# Tuning a nanobody against a bacterial thioredoxin family protein

The target is a bacterial protein of the thioredoxin family, and the binder is a nanobody.

Target sequence: MSIFNLKKEKSTEKKSTGENVSENINKSNSTSCLSIKILGSGCDKCDDLKNNTDEAIKELNINATVEHVEDLVEIVKYGVMSSPALVVNEKVVSLGRVLKKQEVEEILKKYI

Starting nanobody: EVQLVESGGGLVQAGGSLRLSCVASGISIANGHLAWYRQPPGNERDWVATIDNLMILYADSVKGRFTVSRDNAKNTLYLQMNSLEPEDTATYYCWDDDNEIWGQGTLVTVSS

The target's site spans a strand (Val92 to Leu95), a positively charged loop (Arg97 to Lys100) and a helix carrying Glu103, Glu106 and Ile107. Residues below belong to the nanobody unless attributed to the target, and numbering is sequential, not an antibody scheme.

All structures and binding outcomes here are computed predictions, not measurements. Each trial is compared with the best design so far, called the template.

## Trial 1: T50N/L57V

Problem: What happens when two CDR2 residues facing the target's helix change?

Solution: T50N/L57V ranks far lower. In the template, Thr50 hydrogen-bonds to target Glu103, while Leu57 rests against target Glu103, Glu106 and Ile107. The variant has no reliable pose. Shorter valine may not reach, or asparagine may misplace the hydrogen bond.

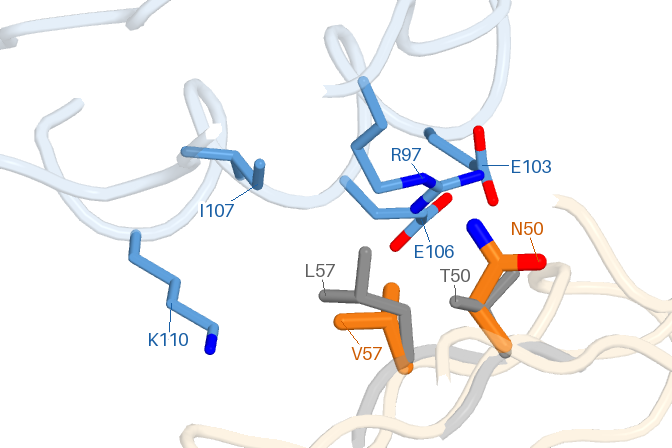
T50N/L57V overlaid on the template's pose near target Glu103, Glu106 and Ile107, with old side chains gray, new ones orange and target residues blue. The close-ups each come from a single predicted structure, whose polar contacts are dashed; some don't hold up in repeat predictions, and the text doesn't count them.

## Trial 2: N53D/M55F

Problem: How does CDR2 take an added acid and an aromatic ring?

Solution: N53D/M55F ranks higher and becomes the template. Met55 packs against target Ile107, whereas Phe55 also covers target Ser94 and Leu99, plausibly burying more hydrophobic surface. Position 53 makes no lasting contact either way, though neither mutation is tested alone.

Elsewhere, His33 gains a hydrogen bond to target Glu103. Target Arg97 gains a hydrogen bond from the Asn31 backbone and a salt bridge with Asp52, while losing its bridge with the nanobody's Asp97.

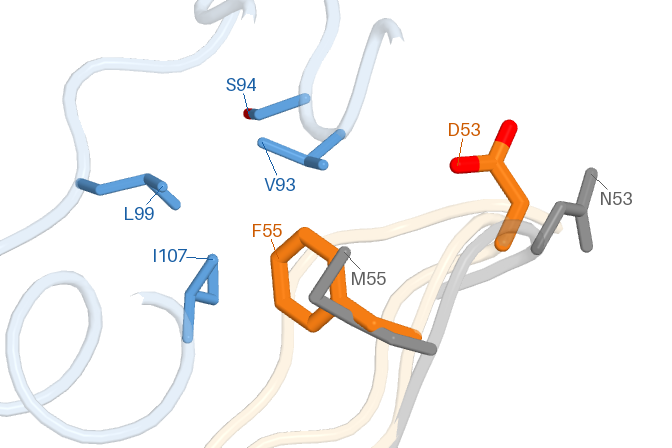
N53D/M55F with target Val93, Ser94, Leu99 and Ile107.

## Trial 3: Y58H/D98Y

Problem: Can tyrosine leave CDR2 and appear in CDR3?

Solution: Y58H/D98Y ranks much lower. Position 58 only grazes target Glu106 with either ring. Asp98, however, forms a salt bridge with target Arg97, and Tyr98 finds no steady partner, making the lost charge pair the likelier cause.

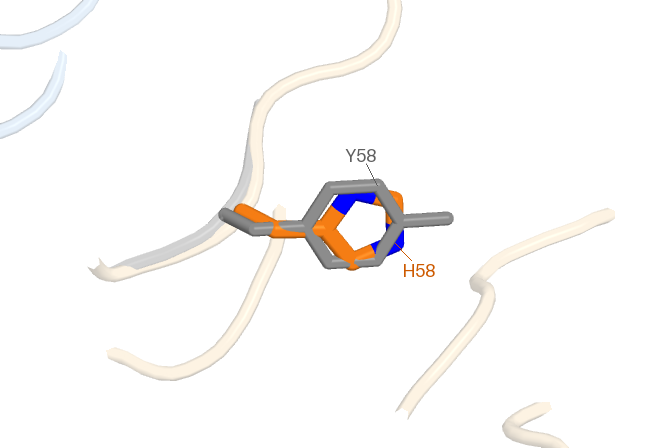
Y58H, with no target residue close enough to draw.

## Trial 4: H33Q/L54G

Problem: What follows from glutamine in CDR1 and glycine in CDR2?

Solution: H33Q/L54G ranks far below the template, with no dependable pose. His33 normally lies against target Arg97 while hydrogen-bonding to target Glu103, and Leu54 covers target Ser94 and Leu95. Glutamine lacks the ring and glycine has no side chain, so either could be responsible.

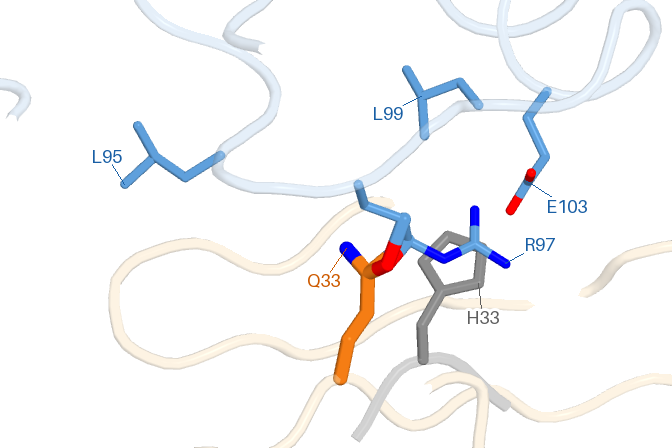
H33Q with target Leu95, Arg97, Leu99 and Glu103.

## Trial 5: H33W/F55I

Problem: How do a larger ring at 33 and a branched chain at 55 fare?

Solution: H33W/F55I ranks much lower. Trp33 packs against target Arg97 and Leu99 but lacks histidine's hydrogen bond to target Glu103, which may matter more than added bulk. Ile55 only brushes target Val93, Leu99 and Ile107, and the Asp52 salt bridge disappears.

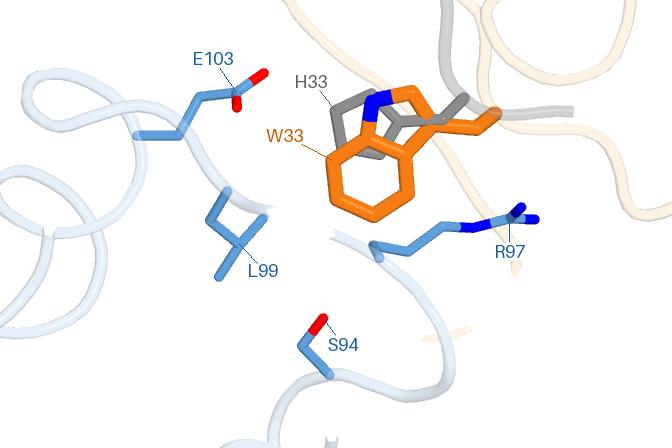
H33W with target Ser94, Arg97, Leu99 and Glu103.

## Trial 6: L54W/I56Y

Problem: What do two big aromatics do in CDR2?

Solution: L54W/I56Y ranks lower. Trp54 reaches target Val92 and Val93 and keeps target Leu95, but leaves target Ser94. Tyr56, like isoleucine, hardly meets target Lys110. Phe55 loses its packing on target Leu99, suggesting that the bulk displaces the loop.

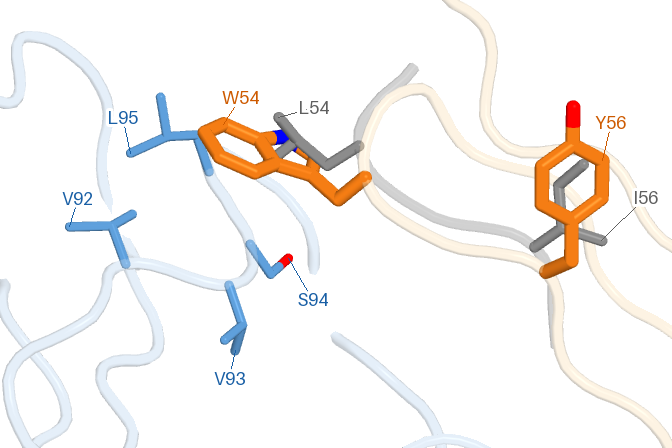
L54W/I56Y with target Val92, Val93, Ser94 and Leu95.

## Trial 7: H33R/D97I

Problem: How does the site respond to a more positive nanobody?

Solution: H33R/D97I ranks far lower and cannot be placed with confidence. Arginine replaces the histidine beside target Arg97, risking repulsion. Isoleucine, meanwhile, cannot keep the salt bridge that Asp97 now makes with target Lys100.

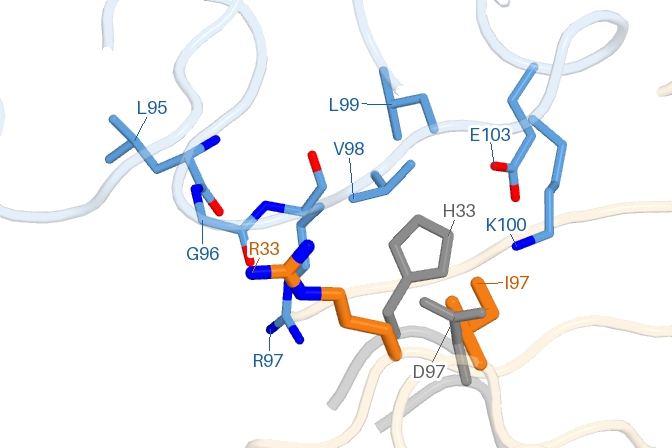
H33R/D97I overlaid on the template's pose near target Arg97, Lys100 and Glu103.

## Trial 8: H33Q/D52N

Problem: Can two amides serve beside target Arg97?

Solution: H33Q/D52N ranks well below the template, and its pose is uncertain. It removes both the His33 ring and the charge that pairs Asp52 with target Arg97. H33Q is shared with trial 4, casting suspicion on the glutamine.

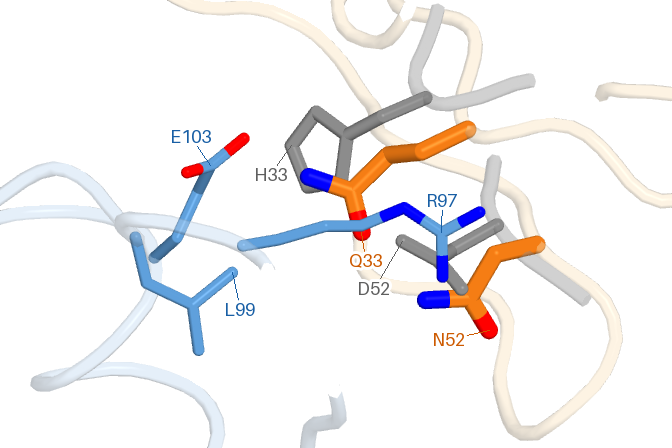
H33Q/D52N with target Arg97, Leu99 and Glu103.

## Trial 9: D52G/Y58F

Problem: What if Asp52 loses its side chain and Tyr58 its hydroxyl?

Solution: D52G/Y58F ranks far lower. Phe58 skims target Glu106 just as tyrosine does, while Gly52 loses steady contact with target Arg97. Glycine's flexibility might also loosen CDR2.

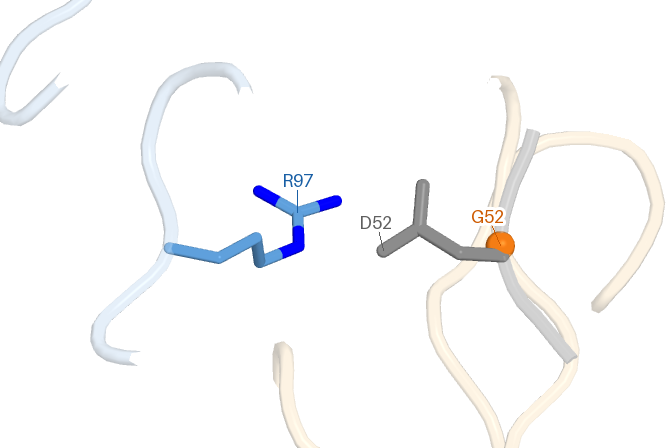
D52G with target Arg97.

## Trial 10: T50A/D98Y

Problem: How do alanine at 50 and tyrosine at 98 combine?

Solution: T50A/D98Y ranks much lower, without a trustworthy pose. Alanine cannot supply the Thr50 hydrogen bond to target Glu103, nor tyrosine the Asp98 salt bridge to target Arg97. Helix and loop each lose a polar partner, which probably explains the drop.

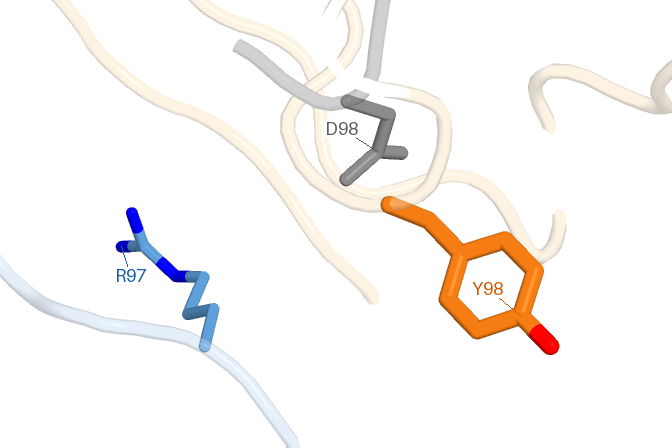
D98Y with target Arg97.

## Trial 11: H33M/L57Y

Problem: What comes of removing a ring at 33 and adding one at 57?

Solution: H33M/L57Y falls far lower in the ranking, with no settled pose. Methionine cannot reproduce the His33 hydrogen bond to target Glu103. Tyrosine may also crowd the spot where Leu57 meets the target's helix.

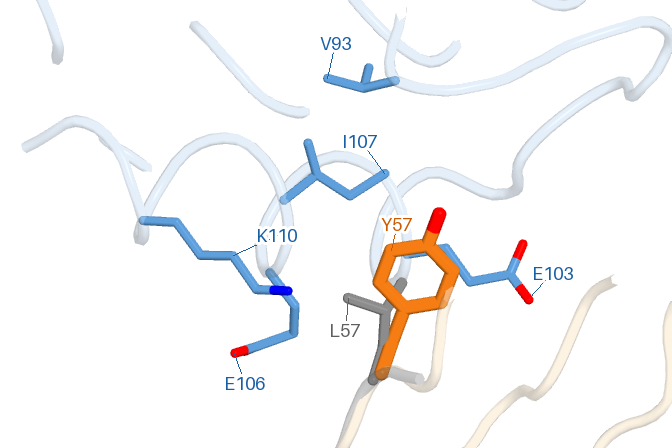
L57Y overlaid on the template's pose near target Glu103, Glu106, Ile107 and Lys110.

## Trial 12: D52N/F55I

Problem: How do asparagine at 52 and isoleucine at 55 work together?

Solution: D52N/F55I ranks higher and is carried forward. Asn52 gives up the salt bridge and merely brushes target Arg97. Ile55 trades phenylalanine's packing for light contact with target Val93, Leu99 and Ile107. These thinner contacts do not explain the gain. The result does point to the His33 mutations as the likely trouble in trials 5 and 8.

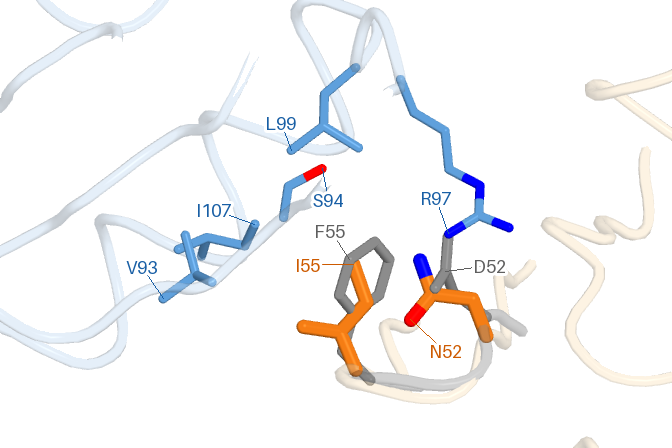
D52N/F55I with target Val93, Ser94, Arg97, Leu99 and Ile107.

## Trial 13: N52D/L54M

Problem: What happens with aspartate back at 52 and methionine at 54?

Solution: N52D/L54M ranks higher, giving a new template. Asp52 touches target Arg97 as lightly as asparagine does. Met54 keeps leucine's contacts with target Ser94 and Leu95 and adds target Val92 and Val93. A flexible hydrophobic chain lying along the strand is the likelier source of the gain, though it is not isolated.

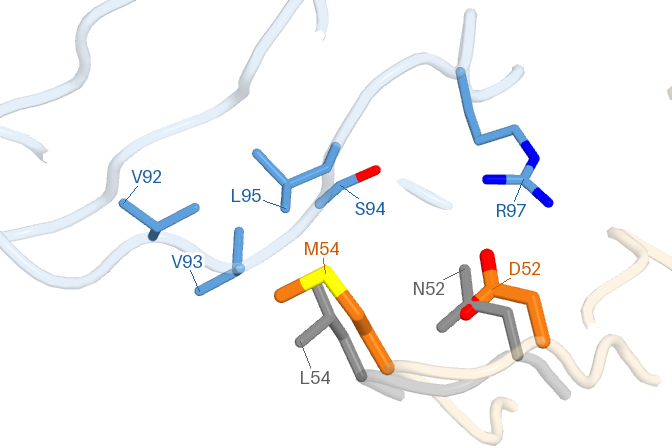
N52D/L54M with target Val92, Val93, Ser94, Leu95 and Arg97.

## Trial 14: G32E/Y58F

Problem: What do an acid at 32 and phenylalanine at 58 contribute?

Solution: G32E/Y58F ranks about level with the template, which stays. Glu32, like glycine, only grazes target Arg97, and Phe58 remains marginal to target Glu106. Y58F appears tolerated, which implicates Gly52 in trial 9, perhaps through loop shape, since uncharged Asn52 is acceptable.

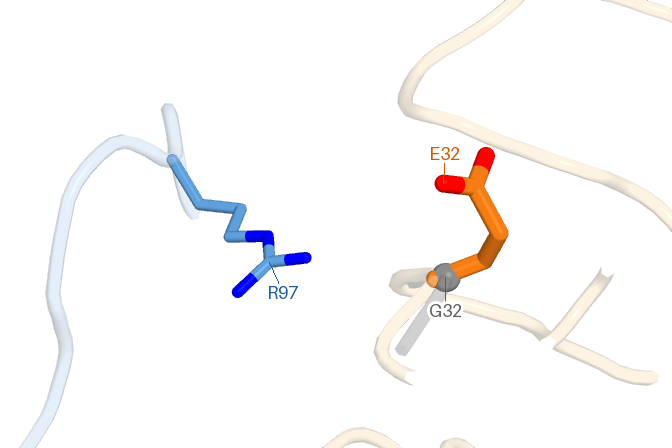
G32E with target Arg97.

## Trial 15: H33Q/M54E

Problem: Can glutamine at 33 pair with an acid at 54?

Solution: H33Q/M54E ranks far lower and yields no convincing pose. The His33 ring leaves target Arg97 again, and a charge replaces the methionine covering the target's largely hydrophobic strand. With H33Q present, glutamate's own cost is unclear.

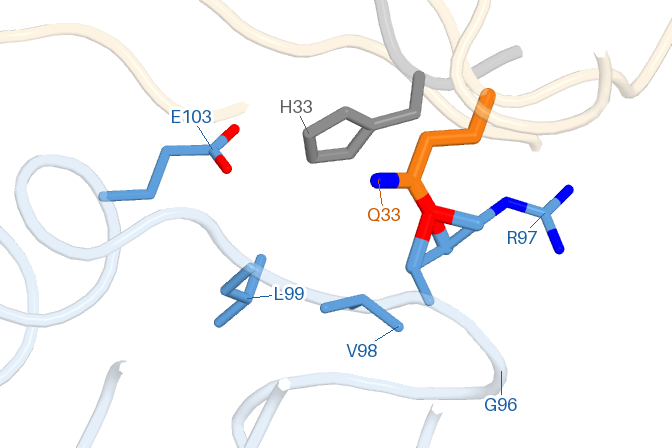
H33Q with target Arg97, Leu99 and Glu103.

## Trial 16: H33D/T50K

Problem: What if both hydrogen-bond partners of target Glu103 become charged?

Solution: H33D/T50K ranks much lower, its pose unresolved. On paper, Asp33 could pair with target Arg97 and Lys50 with target Glu103. But aspartate may also repel that glutamate, and lysine may be too long for threonine's place.

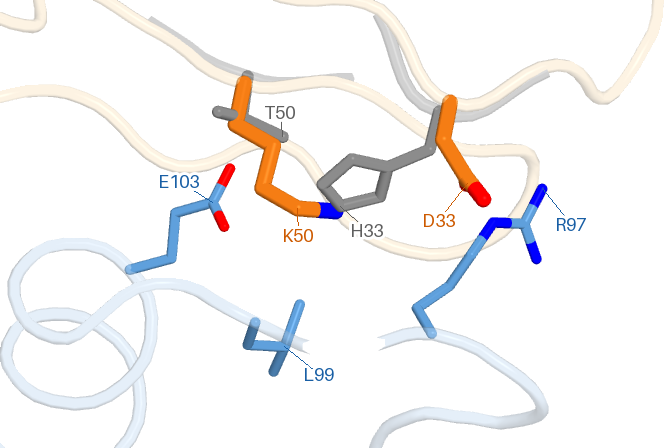
H33D/T50K overlaid on the template's pose near target Arg97, Leu99 and Glu103.

## Trial 17: T50S/D97E

Problem: How much do two conservative swaps matter?

Solution: T50S/D97E ranks far lower. Ser50 keeps the hydrogen bond to target Glu103 but loses threonine's packing. Glu97 turns from target Lys100 to target Arg97, which also gains a bridge with Asp52. Meanwhile, Asn31 and Asp98 lose their bonds to that arginine, and His33 its bond to target Glu103. The new salt bridges apparently do not repay the disrupted network.

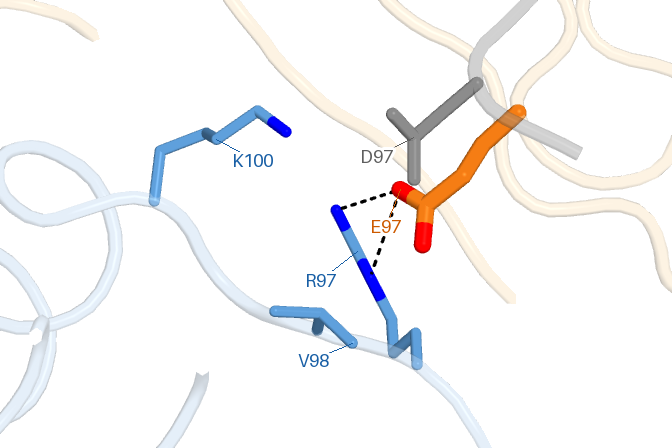
D97E with target Arg97, Val98 and Lys100.

## The final design: N53D/L54M/M55I

The best design comes from trial 13. It ranks far higher than the start and has a confidently predicted interface.

Final nanobody: EVQLVESGGGLVQAGGSLRLSCVASGISIANGHLAWYRQPPGNERDWVATIDDMIILYADSVKGRFTVSRDNAKNTLYLQMNSLEPEDTATYYCWDDDNEIWGQGTLVTVSS

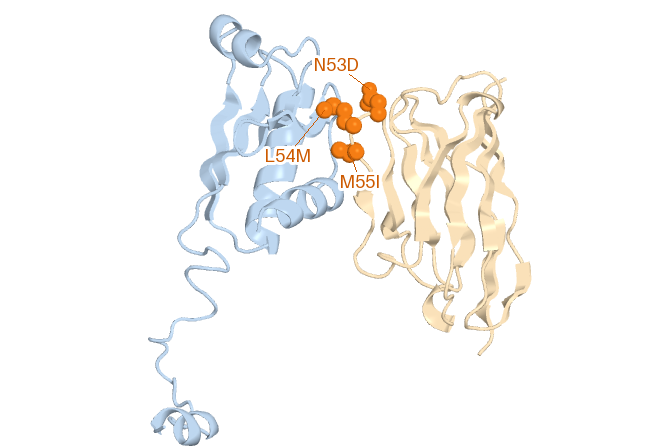
The final complex, with the target pale blue, the nanobody pale orange and side chains differing from the start as orange spheres.

## What this target wants

The predictions favor a precise polar network around target Arg97 and Glu103. His33 links the two, Thr50 packs against and hydrogen-bonds to the glutamate, and the Asn31 backbone bonds to the arginine. Short acids suit the target's loop: Asp97 pairs with target Lys100, and Asp98 with target Arg97.

Around that network, they favor moderately sized hydrophobic side chains: Met54 along the target's strand, Ile55 on target Ile107, and Leu57 against the helix. Framework Trp47 also packs on the helix, while Asp60 and Lys63 pair with target Lys109 and Glu106, respectively. These framework positions are untested.

Position 52 accepts aspartate or asparagine, and modest changes at 32 and 58 seem neutral. The predictions argue against glycine at 52, paired bulky aromatics at 54 and 56, and replacing His33, Thr50, Leu57, Asp97 or Asp98. Because mutations come in pairs, each individual warning is an inference, best supported for His33.